Side-chain chemistry at the interface between a minibinder and a nuclear transport factor 2 family protein

A surface that mixes greasy and charged groups poses a double problem: a binder must cover the hydrophobic atoms without stripping water from polar groups it cannot pair. The site studied here, on a nuclear transport factor 2 family protein from Burkholderiales, was of this kind, with aromatic and aliphatic side chains lying among glycines, acids and bases. All structures and binding outcomes described here were computed by a model, and none was measured.

Target sequence: MPDYEEFFRQYARAYERSLGESVDVAAIRAFFAEGFISVSVGGRVAAGANDETFEEALIRGYGFYKAIGTRSMKVDRVETEALCENHDRVRVYYSAGYRKRNGAEVSIPFDVLYLLQRRSGSPKIFGFIVGDEMAIYKQHGLVDETGQPA

Starting minibinder, of 94 residues: MLKELLLQAVEDGDQEGLNEFFDVIVLEKDDDSYADEALSIIEENVDDFTDEQKKFVLDSASNYYLAVMFGVAKNEKEVERYKKFTKKAHEILK

The predicted pose of the binder on its target:
């Protein structure tokens, strides 16, 4: 069984570095397989490839995270289940920290369900499911009523 | 047809149908003409929507905004088209 707590702490550190001046696209991409399925905010199912299109999406997406005031991403715990010989399901519980425009700080707990394939090096993410993050962002005043950064 | 996509999705509460409506607005032309048409259709039909149906469209539009930011849009022009559309649609439907 891979050390998924350390794996996702490394992923969270790459996330936090990417809230800086530039997105560390190479580090983030290294966590993903060649292709993956995602269920995003609002339940949209998408298939993606780990290519230049994904890099462009990462840059825009981290721009959004910065625009809503994201400052930190911490792994609180992981729950791991083996699905078969080389595939695992991992639920990661995060706490995300935000600084609102008025200076107030908010910490929001959430979880993501990941699908991982074990490799000779490190495991690779080939799927993930996130909850209704837009509803939570609106509830905390991180976005306006249209879903755009406040 | 944009009108049929919108009205059927609203009648059925069909999230996938609304995503298709938004896809057409953003992706099918390299200009704002479908976004402008979509706003006209919303404006012409808004009085026939219930408050629940208005909320459904608005919530779906804001959720689709994240999809735009995370991969649906291929360039900044498509991002700006959708931002402009959602701001105007919100003014009509709120």
């Amino acid at each position: 069984m891979p050390d998924y707590e350390e794996f996702f702490r490394q992923y969270a550190r790459a996330y936090e570095r990417s809230l800086g001046e530039s997105v560390d696209v190479a580090a983030i991409r290294a966590f993903f397989a060649e292709g993956f399925i995602s269920v995003s905010v609002g339940g949209r199912v998408a298939a993606g490839a780990n290519d230049e299109t994904f890099e462009e999406a990462l840059i825009r997406g981290y721009g959004f995270y910065k625009a809503i005031g994201t400052r930190s991403m911490k792994v609180d715990r992981v729950e791991t289940e083996a699905l078969c010989e080389n595939h695992d399901r991992v639920r990661v519980y995060y706490s995300a920290g935000y600084r609102k425009r008025n200076g107030a700080e908010v910490s929001i707990p959430f979880d993501v369900l990941y699908l991982l394939q074990r490799r000779s090096g490190s495991p690779k993410i080939f799927g993930f499911i996130v909850g209704d993050e837009m509803a939570i962002y609106k509830q905390h005043g991180l976005v306006d009523e249209t879903g755009q950064p406040a | 047809m944009l009108k049929e996509l919108l009205l059927q999705a609203v009648e059925d509460g069909d999230q996938e149908g609304l995503n298709e409506f938004f896809d057409v607005i953003v992706l099918e032309k390299d200009d704002d003409s479908y976004a402008d048409e979509a706003l006209s259709i919303i404006e012409e039909n808004v009085d026939d929507f219930t408050d629940e149906q208005k909320k459904f469209v608005l919530d779906s539009a804001s959720n689709y905004y994240l999809a735009v930011m995370f991969g649906v849009a291929k360039n900044e022009k498509e991002v700006e088209r959708y931002k402009k559309f959602t701001k105007k649609a919100h003014e009509i439907l709120k």

The starting design, the first current lead, engaged the target mainly through helix 4. Binder Tyr65, Leu66 and Met69 gathered around target Phe64, while binder Asp23 and Asp59 formed salt bridges with target Arg44 and Lys138, respectively. Binder helix 5 lay against the target loop spanning Glu145 to Gln148.

1. Given Asp36Glu/Tyr65Phe, predicted binding stayed about level, and the starting design was retained. Neither acid at binder position 36, in helix 3, had a steady target contact. Phe65 lay against target Phe64, Gly147 and Gln148 as tyrosine had, suggesting that the hydroxyl contributed little.

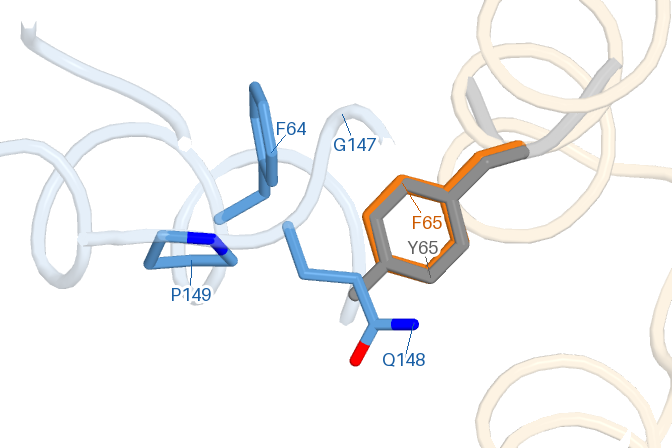
Tyr65Phe, with the old side chain in gray, the new in orange, and target Phe64, Gly147, Gln148 and Pro149 in blue. The close-ups each come from a single predicted structure, whose polar contacts are dashed; the discussion ignores those that don't recur across predictions.

2. Introducing Phe70His/Lys87Asn improved predicted binding, and this variant became the current lead. In helix 4, His70 kept the phenylalanine's contacts with target Gly61 and Tyr65 and added a hydrogen bond to that tyrosine. In helix 5, Lys87 had only grazed target Thr146, whereas Asn87 hydrogen-bonded to target Gln148, which lost its bonds to binder Lys83 and Thr86. Binder Met69 also gained a backbone-to-backbone hydrogen bond with target Gly61. Either substitution could have supplied the benefit.

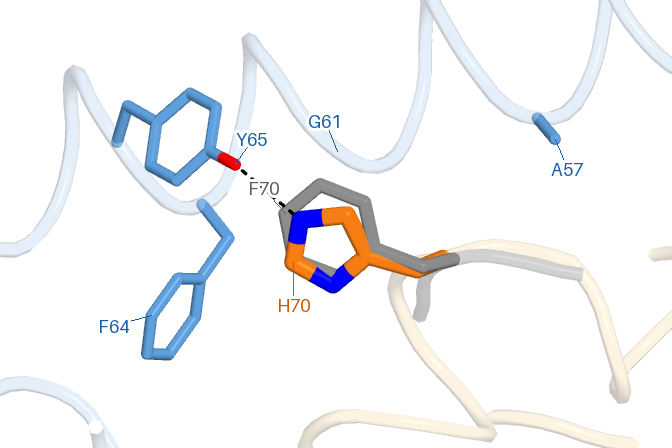
Phe70His beside target Ala57, Gly61, Phe64 and Tyr65.

3. Carrying Asn63Asp/His70Met, the binder was predicted to be little different from the current lead, which stood. Met70 gave up the hydrogen bond to target Tyr65 but added contact with target Phe64. In helix 4, Asn63 had skimmed target Asp132 and Met134; Asp63 met target Val41, as binder Leu66 now did, but placed negative charge near Asp132. Gains and costs may have cancelled.

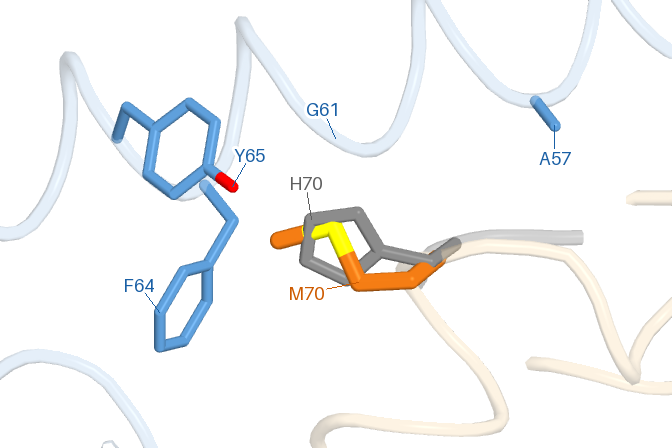
His70Met beside target Gly61, Phe64 and Tyr65.

4. Val24Thr/His70Met/Thr86Val was predicted to be beneficial relative to the current lead, and all three substitutions were carried forward. Met70 again traded a hydrogen bond for contact with target Phe64. In helix 5, Val86 rested against target Thr146, which threonine had scarcely reached, while position 24 in helix 2 remained without a steady partner. Better nonpolar packing was a plausible cause, although no substitution was isolated.

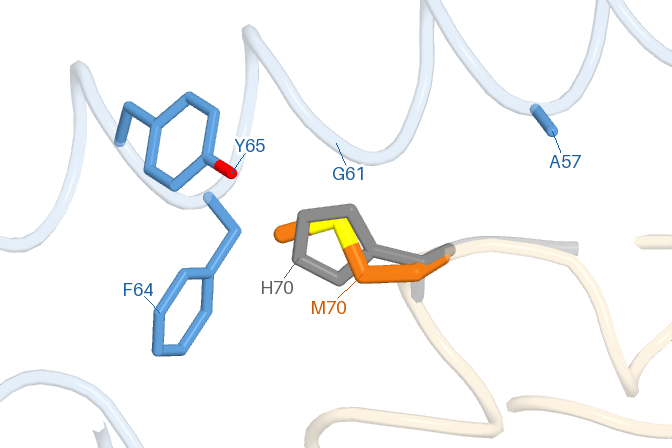
His70Met with target Ala57, Gly61, Phe64 and Tyr65.

5. In the model, Asp23Trp/Asn63Tyr appeared to leave the binder far worse at binding, and it was discarded. The variant could not be placed reliably on the target. Loss of the salt bridge from Asp23, in helix 2, to target Arg44 may have been responsible, as may a bulky ring where Asn63 had touched target Met134.

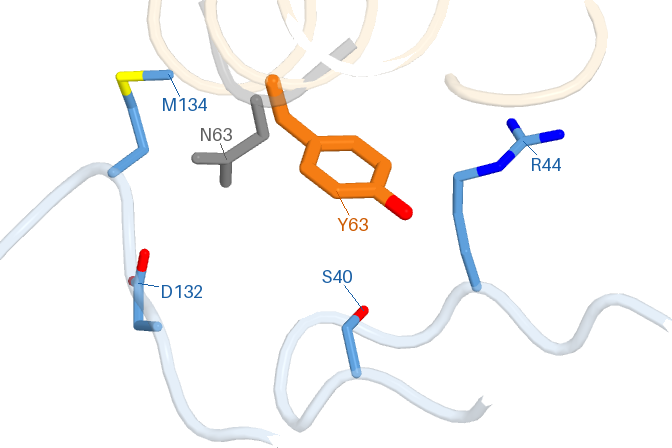
Asn63Tyr laid onto the earlier design's pose, near target Arg44, Asp132 and Met134.

6. With Gln15Asn/Tyr65Phe, the modelled complex stayed about as strong as before, and the current lead was unchanged. In helix 2, Gln15 had leaned on target Gly42, and the shorter Asn15 hydrogen-bonded to that glycine's backbone instead. Phe65 again preserved the tyrosine's contacts, supporting the inference that the ring was what mattered.

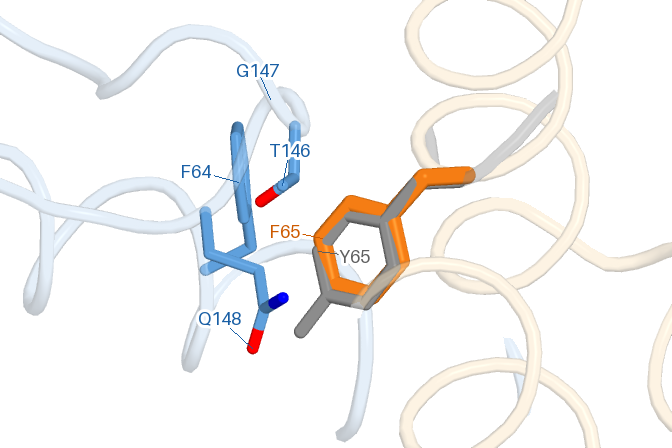
Tyr65Phe beside target Phe64, Thr146, Gly147 and Gln148.

7. Given Asn63Ala/Met69Lys/Ala73Met, predicted binding dropped sharply, and the variant was set aside. No dependable pose emerged. Previously, Asn63 had touched target Met134, Met69 had covered target Arg60 and Phe64, and loop residue Ala73 had made a backbone hydrogen bond to Arg60. Lysine would bring positive charge beside that arginine, a likely penalty, although the other substitutions could also have contributed.

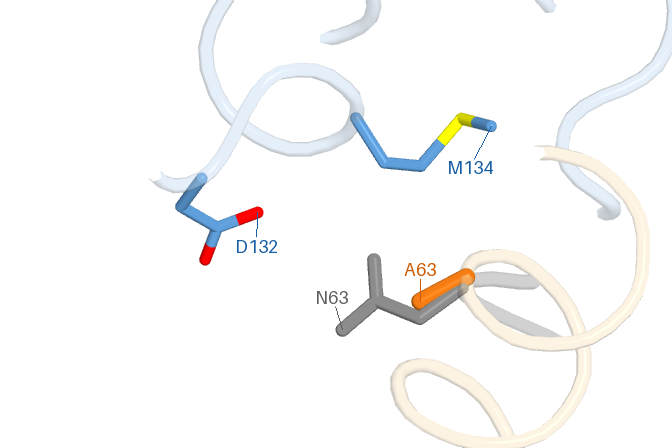
Asn63Ala laid onto the earlier design's pose, near target Asp132 and Met134.

8. Introducing Asn87Gln/His90Gln into helix 5 brought a large decline in predicted binding, and neither was kept. Gln87 retained the hydrogen bond to target Gln148 and added packing there. His90 had contacted target Glu145 and Thr146, but Gln90 reached only Thr146, and binder Met69 lost its backbone bond to target Gly61. That distant loss suggested a shift in how the binder was seated.

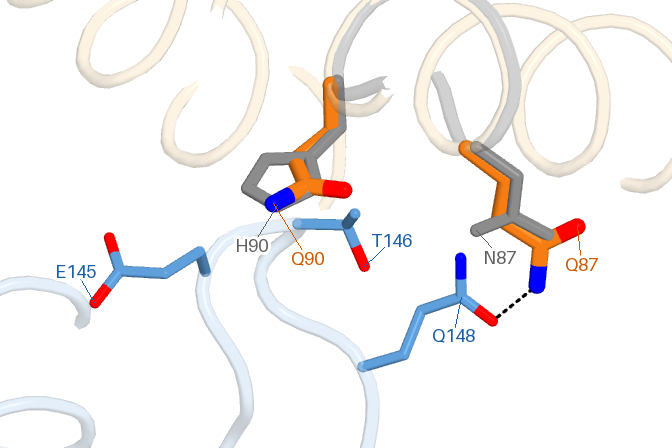
Asn87Gln/His90Gln beside target Glu145, Thr146 and Gln148.

9. Carrying Asn63Ser/Ala73Ser, the design was predicted to be a weaker binder than the current lead and was dropped. Ser73 preserved the backbone hydrogen bond to target Arg60. Ser63 only brushed target Asp132 and Met134, whereas asparagine had packed against the methionine. This looser fit may have contributed, but the contacts explained the decline only in part.

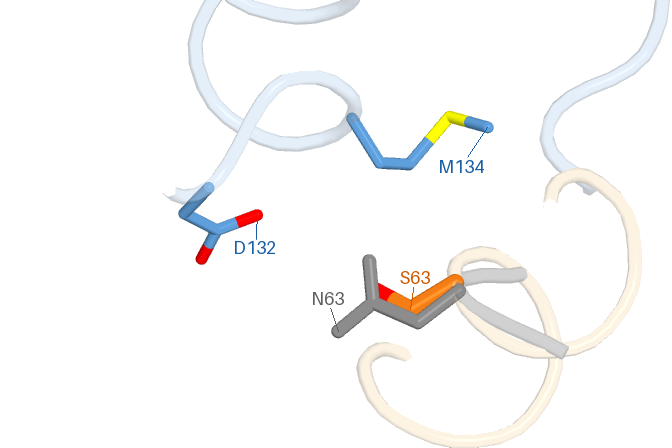
Asn63Ser beside target Asp132 and Met134.

10. Asn19Gln/Ser62Val/Tyr65Glu was predicted to be strongly detrimental and was not adopted. Its placement was too uncertain to assign contacts. Valine could not reproduce the hydrogen bond from Ser62, in helix 4, to target Lys138, and glutamate would put a charge where a ring had met target Phe64. Either seemed a likelier cause than replacing Asn19, in helix 2, which had hardly reached target Arg44.

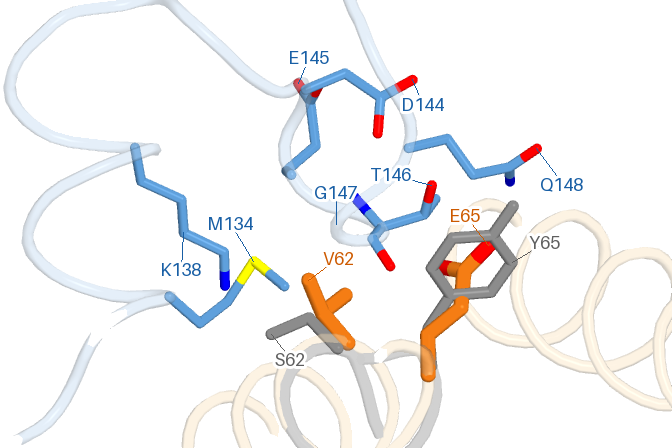
Ser62Val/Tyr65Glu laid onto the earlier design's pose, near target Met134, Lys138 and Asp144 to Gln148.

11. In the model, Asn19His/Tyr65Trp appeared to make binding much worse, so the current lead remained. His19 settled against target Gly42 and Arg44, a fuller contact than asparagine had made. Trp65 kept target Gly147 and Gln148 but lost Phe64, and the bond from binder Met69 to target Gly61 disappeared. The larger indole may not have fitted a space that accepted a single ring.

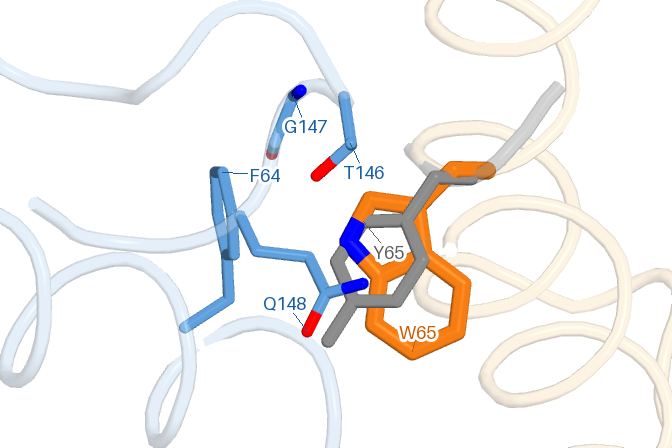
Tyr65Trp beside target Phe64, Gly147 and Gln148.

12. Owing to Tyr65Phe/Lys74Phe/His90Leu, the modelled complex weakened greatly, and the variant was rejected. No trustworthy arrangement was obtained. Because Phe65 had been tolerated earlier, suspicion fell on the other substitutions: loop residue Lys74 had lain at the fringe of target Glu56 and Arg60, and His90 against target Glu145 and Thr146. Hydrophobic replacements may have suited these polar surroundings poorly.

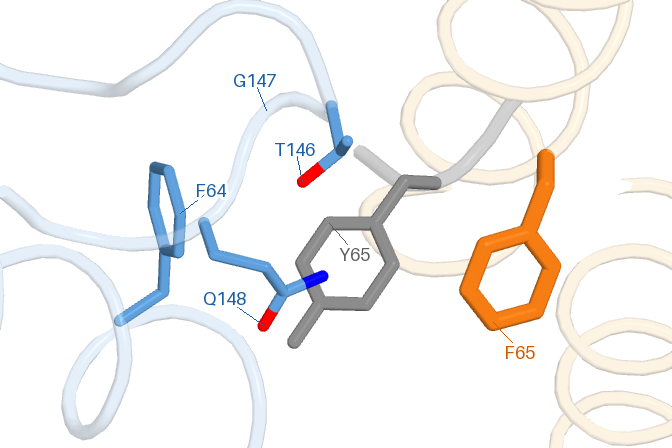
Tyr65Phe with target Phe64 and Thr146 to Gln148.

13. Given Asp59Trp/Val86Ser, predicted binding fell, and the current lead was retained. In helix 4, Trp59 lay across target Ala135 and Lys138 but forfeited the salt bridge to that lysine. Ser86 largely lost the valine's contact with target Thr146. A new hydrogen bond from binder His90 to the backbone of target Glu145 apparently did not compensate.

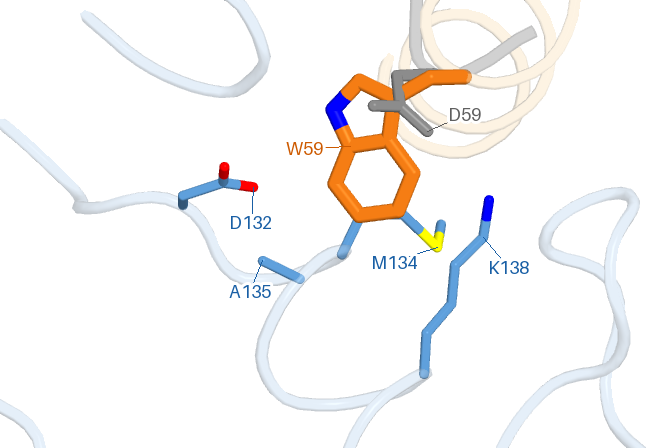
Asp59Trp beside target Met134, Ala135 and Lys138.

14. Introducing Gln15Arg/Ser62Thr/Leu66Ile produced a steep decline in predicted binding, and none was kept. Arg15 loosened the contact with target Gly42. Thr62 exchanged the hydrogen bond to target Lys138 for one to the Glu145 backbone and met target Met134, while Ile66 added target Val41 to the leucine's partners. Binder His90 also bonded to Glu145, but Met69 lost target Gly61 and Phe64, and Val86 lost target Thr146. The β-branched side chains may have displaced helix 4.

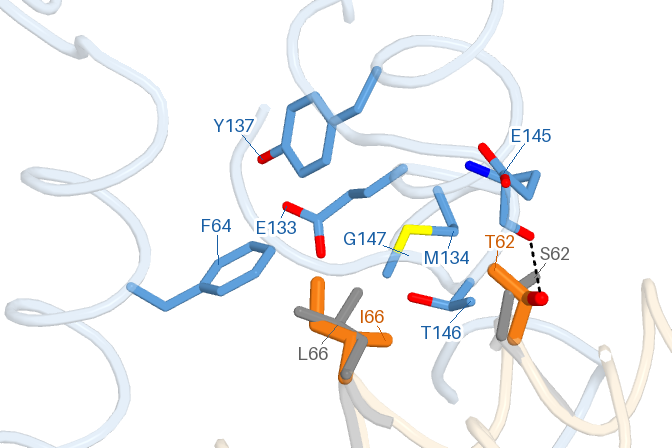
Ser62Thr/Leu66Ile among target Phe64, Glu133, Met134, Glu145 and Thr146.

15. Carrying Lys74Leu/Asn87His, the design was predicted to be a far weaker binder than the current lead and was abandoned. The model gave no reliable binding geometry. Histidine may have failed to reproduce the hydrogen bond from Asn87 to target Gln148. Alternatively, as in step 12, a hydrophobic residue may have been unsuitable at binder position 74.

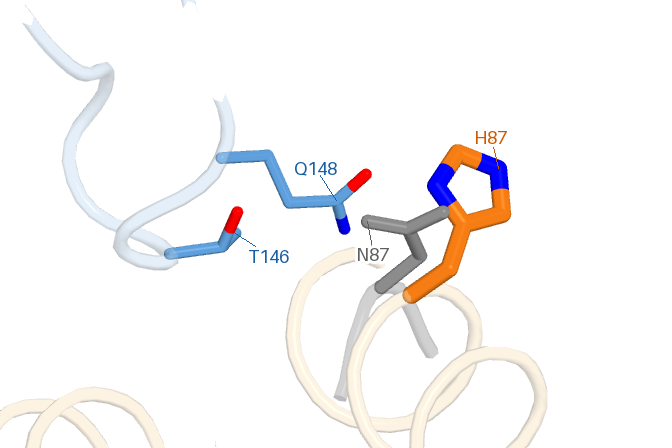
Asn87His laid onto the earlier design's pose, near target Thr146 and Gln148.

16. Asn19Gln/Asn63Asp was predicted to be beneficial for binding, and the variant became the current lead. Where Asn19 had grazed target Arg44, the longer Gln19 hydrogen-bonded to the backbone of target Gly42. Asp63 moved from target Met134 to Val41, which binder Leu66 also gained, despite the like charge of nearby target Asp132. Asp63 had been part of a neutral pair in step 3, which hinted at a contribution from Gln19 without isolating it.

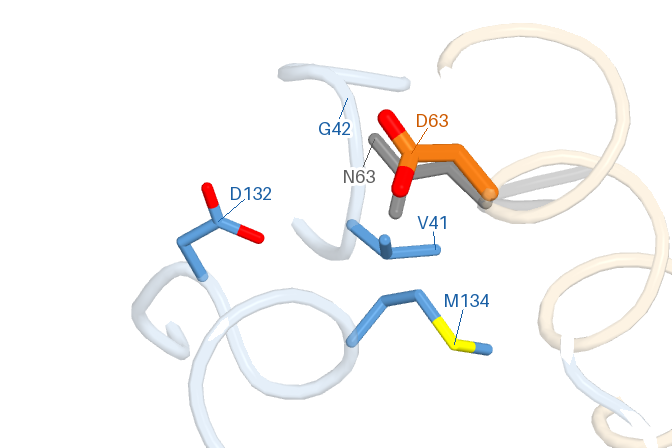
Asn63Asp beside target Val41, Gly42, Asp132 and Met134.

17. In the model, Met69Gln/Met70Phe appeared to leave the binder far worse at binding, and it was not retained. Phe70 kept the methionine's contacts with target Gly61, Phe64 and Tyr65. Gln69, unlike Met69, made only glancing contact with target Ala57, Arg60, Gly61 and Phe64, and binder Leu66 lost target Glu133. A polar amide in place of the well-packed Met69 seemed the more likely cause.

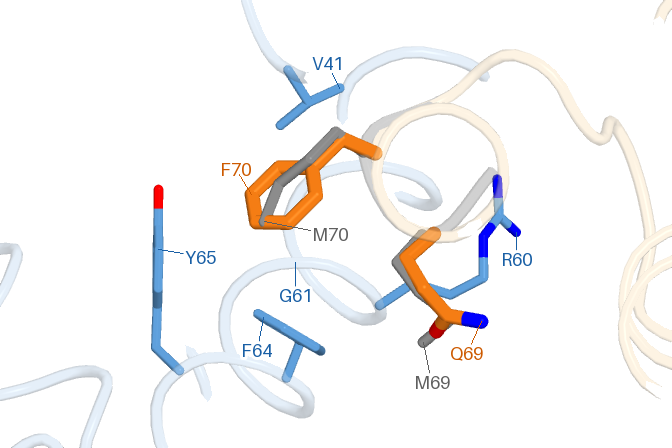
Met69Gln/Met70Phe beside target Arg60, Gly61, Phe64 and Tyr65.

The best design overall came from step 16 and differed from the start by Asn19Gln/Val24Thr/Asn63Asp/Phe70Met/Thr86Val/Lys87Asn. It was predicted to bind far better than the starting design, and its interface was modelled with confidence.

Final sequence: MLKELLLQAVEDGDQEGLQEFFDTIVLEKDDDSYADEALSIIEENVDDFTDEQKKFVLDSASDYYLAVMMGVAKNEKEVERYKKFVNKAHEILK

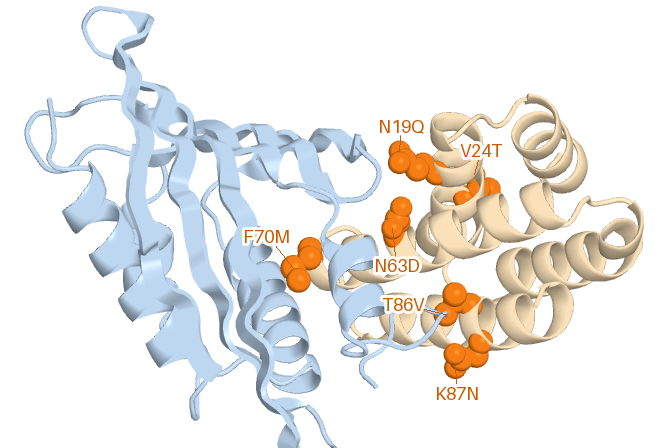
The final complex, with the target in pale blue, the binder in pale orange, and side chains that differ from the start as orange spheres.

Although the substitutions were always tested in groups, the predictions taken together favored a hydrophobic face on binder helix 4 around target Phe64: tyrosine or phenylalanine at position 65, leucine at 66, and methionine at 69 and at the more permissive 70. Around this face they favored matched polar groups, with binder Asp23 opposite target Arg44, Asp59 and Ser62 opposite target Lys138, and Gln19 reaching the backbone of target Gly42. Binder Asp63 was accommodated beside target Val41. On helix 5, the preferred set was a small nonpolar Val86, a short amide in Asn87 and the ring of His90, all against the target loop from Glu145 to Gln148.

The predictions disfavored combinations that put a charged or polar residue at binder position 69, a charge or a larger ring at 65, β-branching at 62 and 66, or a hydrophobic residue at 74, as well as those that removed either salt bridge or replaced Asn87 or His90. Every variant seen to lose the backbone bond between binder Met69 and target Gly61 was predicted to bind far worse, whatever contacts it gained elsewhere.